# Designing a minibinder against a DUF177 domain-containing protein

The target is a DUF177 domain-containing protein from Ignavibacteriota.

Target sequence: MAIKFNIGTLNEGSQTLELISDEKELGIGEGFLKEPLAISLELFKTTHQLDLKANINGTIFLECDRCLEKFEKKFNTSFQLIFVQQTHREEAFSEEEIRTYSPHMKSVDITTDIKEAVILTVPMKKLPDEKPDGSCSWCGRTKDFWKDILVEKSDDDD

Starting binder sequence: GRFLSVEEVQAIFRELGGKASIREKRRILRLYRLALRREYGDRMSESEFNRAMDRMVEAIRNGDANALDAIVREYQ

Predicted starting complex, target first:
């Protein structure tokens, strides 16, 4: 189910919506999320404008770039959207994304915004945290383990 | 200028590269969406545009400017 709401039927003033959304609804891909996302929407509506702040919490599965085992990573991310009536130019470098809407719109859909915010949290290096001794907090393998593998490959070059 | 071309957004992203924060990556993605829509929107269906954006999100996440440029060239 898409994450939609009708701006025109929202009461003016502040409100908060708490939602959950799974990977199927977001189109992220099977097995990506450990559990449905927890999404908090802070809405502030005036006659001609809706301010939306989204705060997203979740846990994703990643494949470790070193040992290829699946591990879990908790994340928190947020974004803000501003919906204004009539045509306003979007600012290229604004922290808030500004969108226009018509009073006749039945709903706005933020599913893609949430999907993209989640995907952008995935780090370039997919490694679990290290313990103080340098071992992996997930699989337990040490730097010495990996050194031994590299030494074996170097012996082949003799 | 106030409306950045695809080429101008590409230059900004190459300068930021792998150092871009999540906030900066979202801004770049937004800038690409707007520029791509303006310059190539009449050559793409909505589903083609959405698929291109999905691929661009992955390239931006990885800091991969070459992959991003390759995606844009498919529609030139």
């Amino acid at each position: 189910m898409a994450i939609k709401f009708n701006i025109g039927t929202l009461n003016e003033g502040s409100q908060t919506l708490e939602l959950i959304s799974d990977e199927k609804e977001l189109g992220i891909g099977e097995g990506f999320l450990k559990e449905p996302l927890a999404i908090s929407l802070e809405l502030f509506k005036t006659t001609h404008q809706l301010d939306l702040k989204a705060n997203i919490n979740g846990t994703i599965f990643l494949e470790c770039d070193r040992c290829l085992e699946k591990f879990e990573k908790k994340f928190n991310t947020s974004f803000q959207l501003i919906f204004v009536q009539q045509t306003h130019r979007e600012e290229a470098f604004s922290e808030e994304e500004i969108r226009t809407y018509s009073p006749h719109m039945k709903s706005v859909d933020i599913t893609t915004d949430i999907k993209e915010a989640v995907i952008l949290t995935v780090p370039m290096k997919k490694l679990p945290d290290e313990k103080p001794d340098g071992s992996c907090s997930w699989c337990g393998r040490t730097k010495d383990f990996w050194k031994d593998i590299l030494v074996e490959k170097s012996d082949d070059d003799d | 200028g106030r409306f950045l071309s695809v080429e101008e957004v590409q230059a900004i992203f190459r300068e930021l590269g792998g150092k871009a924060s999540i906030r900066e990556k979202r801004r770049i993605l937004r800038l690409y969406r707007l520029a791509l829509r303006r310059e190539y929107g009449d050559r793409m269906s909505e589903s083609e545009f959405n698929r291109a954006m999905d691929r661009m999100v992955e390239a931006i996440r990885n800091g991969d400017a070459n992959a991003l440029d390759a995606i844009v060239r498919e529609y030139q």

All structures and binding effects described here are computed predictions, not laboratory measurements.

## 1. K25I+R27Y+L34R

What does K25I+R27Y+L34R do in the binder's second helix? Predicted binding is greatly reduced, and the starting design remains the parent sequence. In the parent, K25 rests against target L120, R27 forms a salt bridge with target E95, and L34 has no consistent partner. The variant cannot be placed reliably. Tyrosine cannot keep the salt bridge, a plausible cost, though any of the three substitutions could contribute.

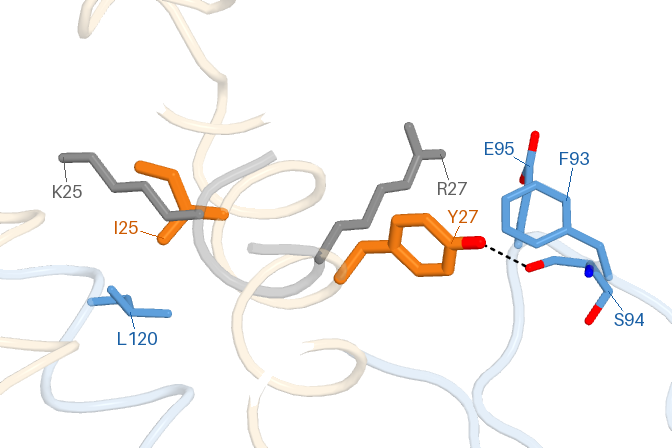
R27Y and K25I, with old side chains gray and new ones orange, near target E95 and L120 in blue. The close-ups each come from a single predicted structure, whose polar contacts are dashed; the discussion ignores those that don't recur across predictions.

## 2. F3Y+V57A

How does the binder respond to F3Y+V57A? The modelled interaction gets weaker. Binder F3, in a loop, makes no steady contact, whereas V57 in the third helix sits against target E116, I119 and L120. Alanine probably fills that largely nonpolar patch less well, but the variant gives no dependable structure to check.

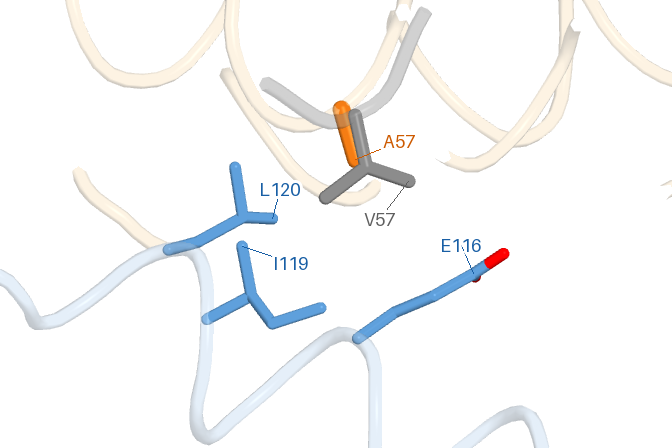
V57A beside target E116, I119 and L120.

## 3. F3W+R27N+L29M

Does F3W+R27N+L29M help or hurt? It is predicted to destabilize the complex. Asparagine lacks the charge that pairs binder R27 with target E95, and methionine replaces a leucine lying against target E116. With the binding geometry uncertain, neither effect can be separated from that of the bulkier loop residue.

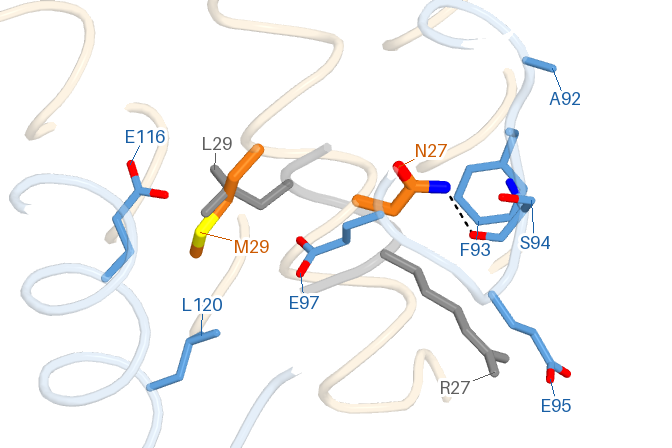
R27N and L29M with target E95, E97, E116 and L120.

## 4. R26Q+V57L+R61K

What follows from R26Q+V57L+R61K, spanning the second and third helices? Predicted binding is improved, and this variant becomes the parent sequence. Binder Q26 keeps arginine's hydrogen bond to the target S78 backbone and its contact with L120, but leaves F79. Binder L57 meets the same residues as valine, perhaps more snugly. K61 still touches target I119 and V122, while giving up L120 and the backbone hydrogen bonds to V122 and P123.

The binder also shifts: its I22 reaches target T121, its R27 forms a salt bridge with target E96, and its R30 leans on that same glutamate. No single substitution can take the credit.

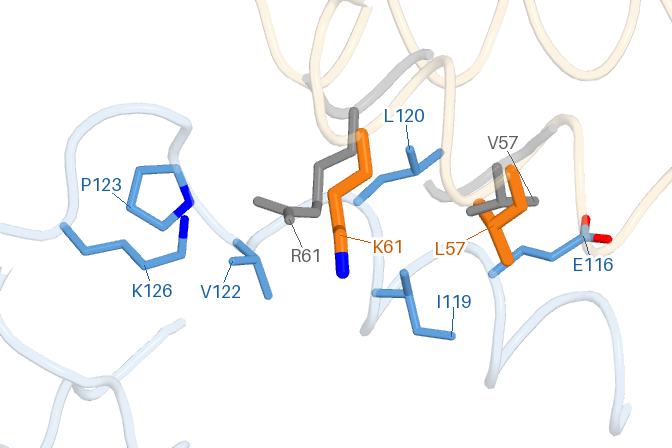
R61K and V57L among target E116, I119, L120, V122 and P123.

## 5. Q26V+R27Y+R33K

Where does Q26V+R27Y+R33K take the second helix? The modelled interaction gets much weaker, with no trustworthy bound arrangement. In the parent, Q26 hydrogen-bonds to target S78, while R27 and R33 pair with target E96 and E116. Valine's side chain cannot hydrogen-bond, tyrosine is uncharged, and lysine is shorter than arginine, so all three links may suffer.

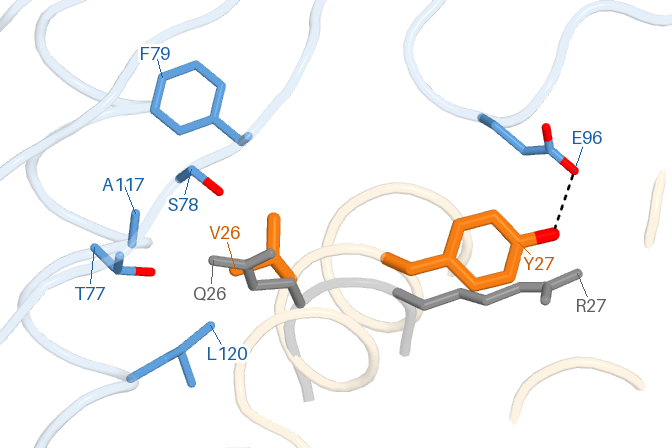
Q26V and R27Y near target S78, E96 and L120.

## 6. L57S+K61R

What is the effect of L57S+K61R in the third helix? Predicted binding falls sharply. Binder L57 covers target E116, I119 and L120, and K61 lies against target I119 and V122. The variant's placement is unresolved, but small, polar serine is the likelier cause, since the starting design already accommodates R61.

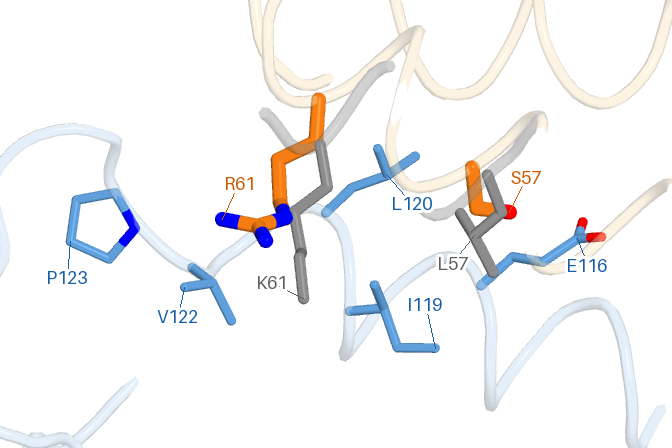
K61R and L57S with target E116, I119, L120 and V122.

## 7. L4T+K61R

What if the combination is L4T+K61R? This is predicted to stabilize the complex, and both substitutions enter the parent sequence. Where binder L4 has no regular contact, T4 hydrogen-bonds to target E95, with a backbone hydrogen bond as well. R61 retains lysine's packing and regains the bonds to the target backbone at V122 and P123, despite the positive charge of target K126 nearby.

Elsewhere, binder L31 settles against target E95 and E96, and binder R38 gains a salt bridge with E95, although L57 loses touch with target E116. Both substitutions add hydrogen bonds, so either or both may drive the gain.

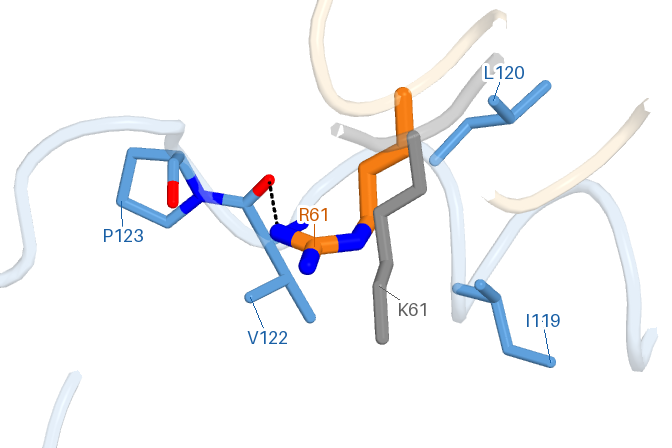
K61R beside target I119, L120, V122 and P123.

## 8. R30E+R38M+R61K

How does R30E+R38M+R61K, which replaces three arginines, fare? Predicted binding is severely reduced, and no convincing complex emerges. Parent R30 touches target F79 and E96 and hydrogen-bonds to the Q80 backbone. Glutamate there would bring negative charge toward an acidic stretch. Methionine cannot preserve R38's salt bridge with target E95, and lysine probably forfeits R61's backbone bonds.

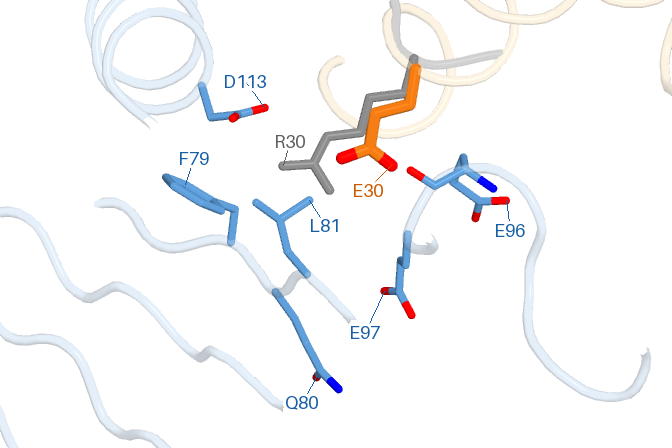
R30E overlaid on the parent's pose, near target F79, Q80, E96 and E97.

## 9. L34V+L57D+N62D

What comes of L34V+L57D+N62D? The complex is predicted to be strongly destabilized. In the parent, L34 lies against target E95 and E96, L57 against target I119 and L120, and N62 only grazes target M124. Burying aspartate at binder position 57 looks especially costly, although the substitutions are not separated and the variant's orientation is uncertain.

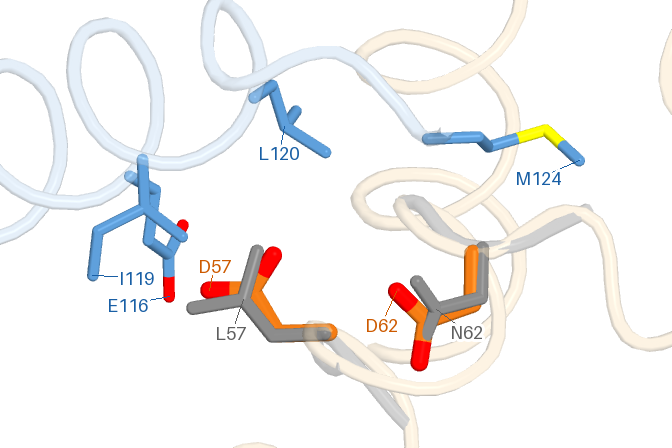
L57D and N62D overlaid on the parent's pose, with target I119, L120 and M124.

## 10. R23K+R33H+R61N

Which way does R23K+R33H+R61N move the modelled interaction? It gets far weaker, leaving no well-defined pose. Binder R23 hardly reaches target S78, so the other substitutions are likelier explanations. Mostly neutral histidine is a poor replacement in R33's salt bridge with target E116, and asparagine is probably too short for R61's bonds to the target backbone.

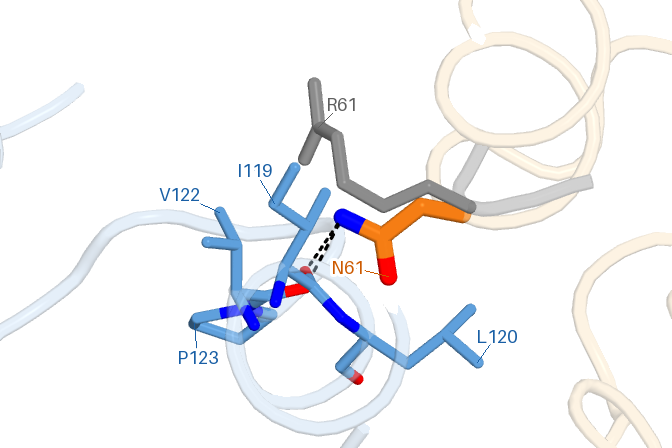
R61N next to target I119, L120, V122 and P123.

## 11. T4G+R61Y

What happens with T4G+R61Y? Predicted binding drops steeply, and the binder's position becomes unclear. Glycine removes the hydroxyl of binder T4 and may loosen the loop that holds target E95. Tyrosine offers a ring for packing, but is unlikely to reproduce arginine's hydrogen bonds to both target V122 and P123.

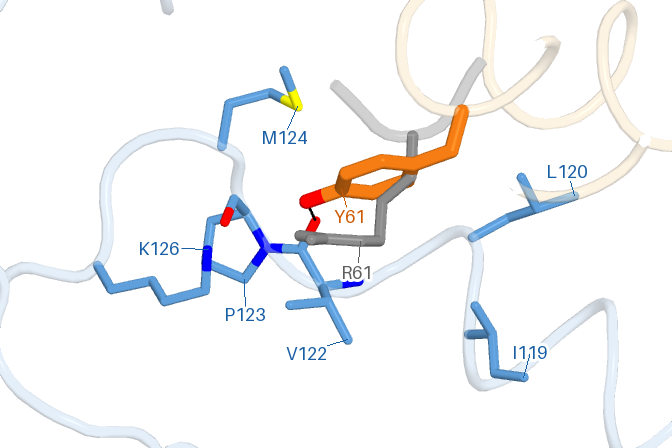
R61Y among target I119, V122, P123 and K126.

## 12. L29F

What does L29F do on its own? It is predicted to destabilize the complex greatly. Binder L29, in the second helix, fits against target E116. Phenylalanine is also hydrophobic, so the trouble is probably its larger, rigid ring, though there is no reliable structure to show a clash.

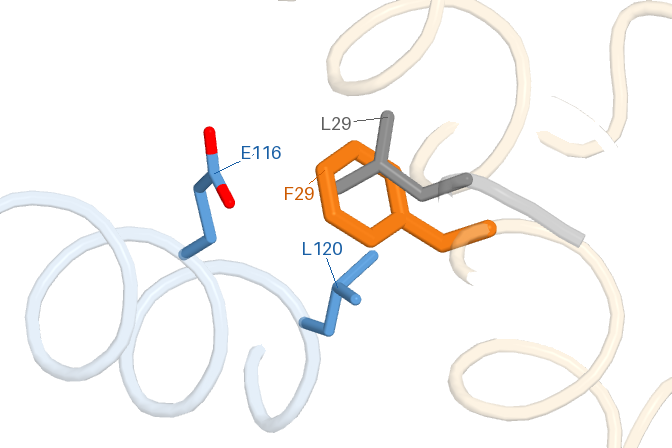
L29F beside target E116 and L120.

## 13. L29F+L31I+R33Q

And in the combination L29F+L31I+R33Q? The modelled interaction is again much weaker than the parent's, without a settled binding mode. Isoleucine reshapes a side chain facing target E95 and E96, and glutamine removes the charge paired with target E116. Because L29F alone produces a large loss, this says little about either companion.

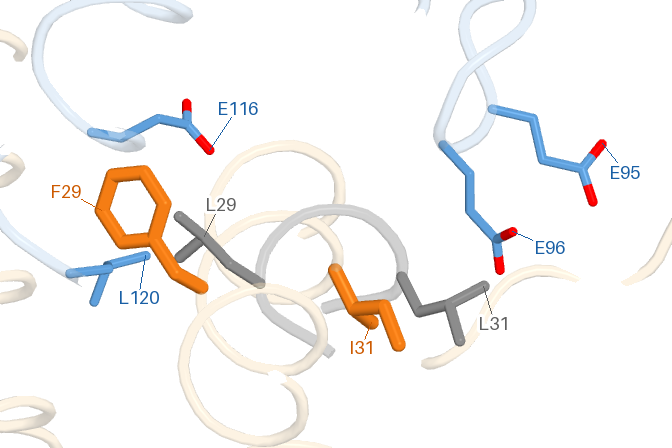
L29F and L31I with target E95, E96, E116 and L120.

## 14. N62L

How does N62L in the third helix affect the complex? The modelled interaction gets stronger, and the substitution joins the parent sequence. Asparagine only brushes target M124, whereas leucine packs against it, and binder L57 recovers its contact with target E116. This gain belongs to one substitution, probably because a nonpolar side chain suits methionine better than an amide does.

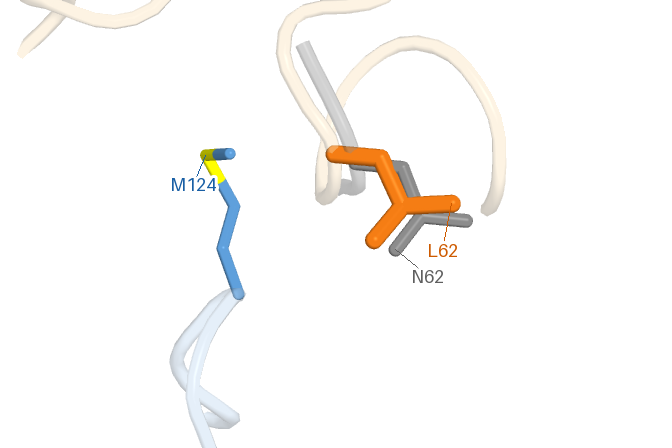
N62L beside target M124.

## 15. K25Q+R27E

What results from changing the second helix's charge with K25Q+R27E? Predicted binding is greatly reduced. Binder Q25 maintains lysine's contact with target L120, but E27 loses the salt bridge with target E96 and sits near the like-charged E97. Binder R30 now pairs with E97, abandoning target F79 and Q80. Binder Q26 leaves target L120, and R33 approaches the positive target R99. Charge reversal seems the likeliest source of this rearrangement.

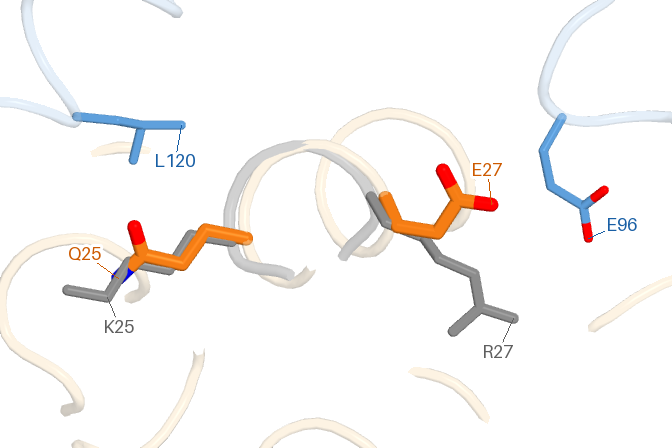
R27E and K25Q near target E96 and L120.

## 16. L31R

What about L31R, which adds a positive charge to the second helix? The modelled interaction weakens considerably. Binder L31 touches both target E95 and E96, while arginine keeps only E96 and forms a salt bridge with it. Meanwhile, binder T4 loses its hydrogen bonds to target E95, and binder I22 leaves target T121. The new charge pair apparently cannot repay those losses.

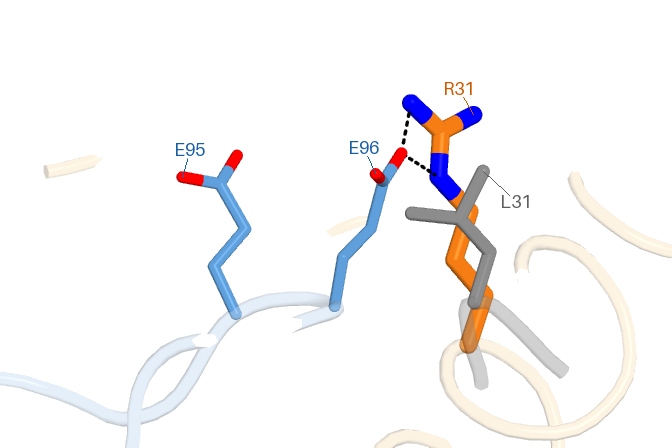
L31R with target E95 and E96.

## 17. F3Y+R30K+R61K

How do the chemically conservative substitutions F3Y+R30K+R61K perform? They are predicted to destabilize the complex severely, and no credible placement remains. Parent F3 only skims target E95, but R30 and R61 both hydrogen-bond to the target backbone. Lysine keeps their charge without arginine's broad array of donors, which may matter here. R61K also appears in the improved variant 4, however, so it cannot simply be assigned the blame.

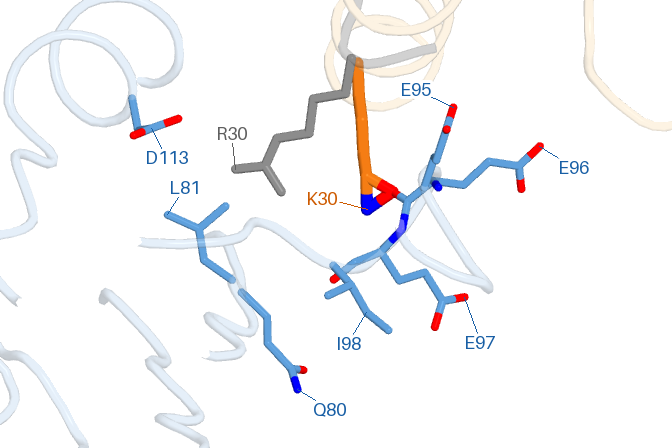
R30K near target Q80, L81, E96 and E97.

## The resulting design

The best design is variant 14, which carries L4T+R26Q+V57L+N62L relative to the start. Its predicted binding is greatly improved, and its interface is modelled with confidence.

Final binder sequence: GRFTSVEEVQAIFRELGGKASIREKQRILRLYRLALRREYGDRMSESEFNRAMDRMLEAIRLGDANALDAIVREYQ

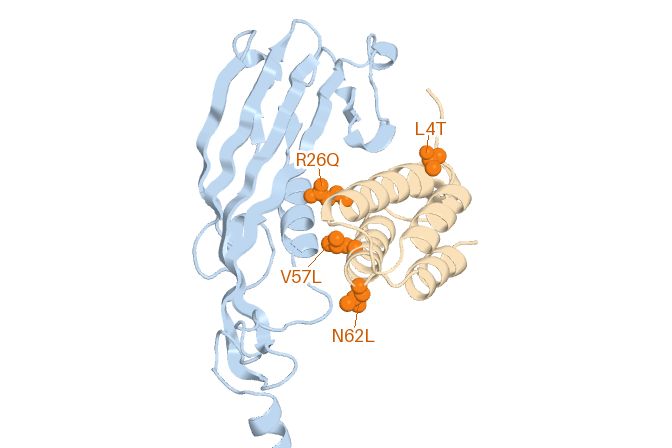
The whole final complex, with the target pale blue, the binder pale orange and side chains that differ from the start as orange spheres.

## What this target wants from a binder

Along the target's stretch from E116 to M124, the predictions favor aliphatic packing: binder L29 on E116, binder L57 on E116, I119 and L120, and binder L62 on M124. Binder I22 and K25 extend this surface to target T121 and L120.

Around that packing, they favor arginines at binder positions 27, 33 and 38, paired with target E96, E116 and E95 respectively. Binder T4 hydrogen-bonds to target E95, while binder L31 and L34 rest against it. The target's backbone is met by long hydrogen-bond donors: binder Q26 at S78, binder R30 at Q80, and binder R61 at V122 and P123.

The predictions disfavor phenylalanine at binder position 29 and arginine at 31, even though the latter faces acidic residues. Those lessons and the benefit of leucine at 62 rest on single substitutions. More tentatively, the combined variants argue against small or polar residues at 57, negative charge at 27 or 30, and replacing several interface arginines at once.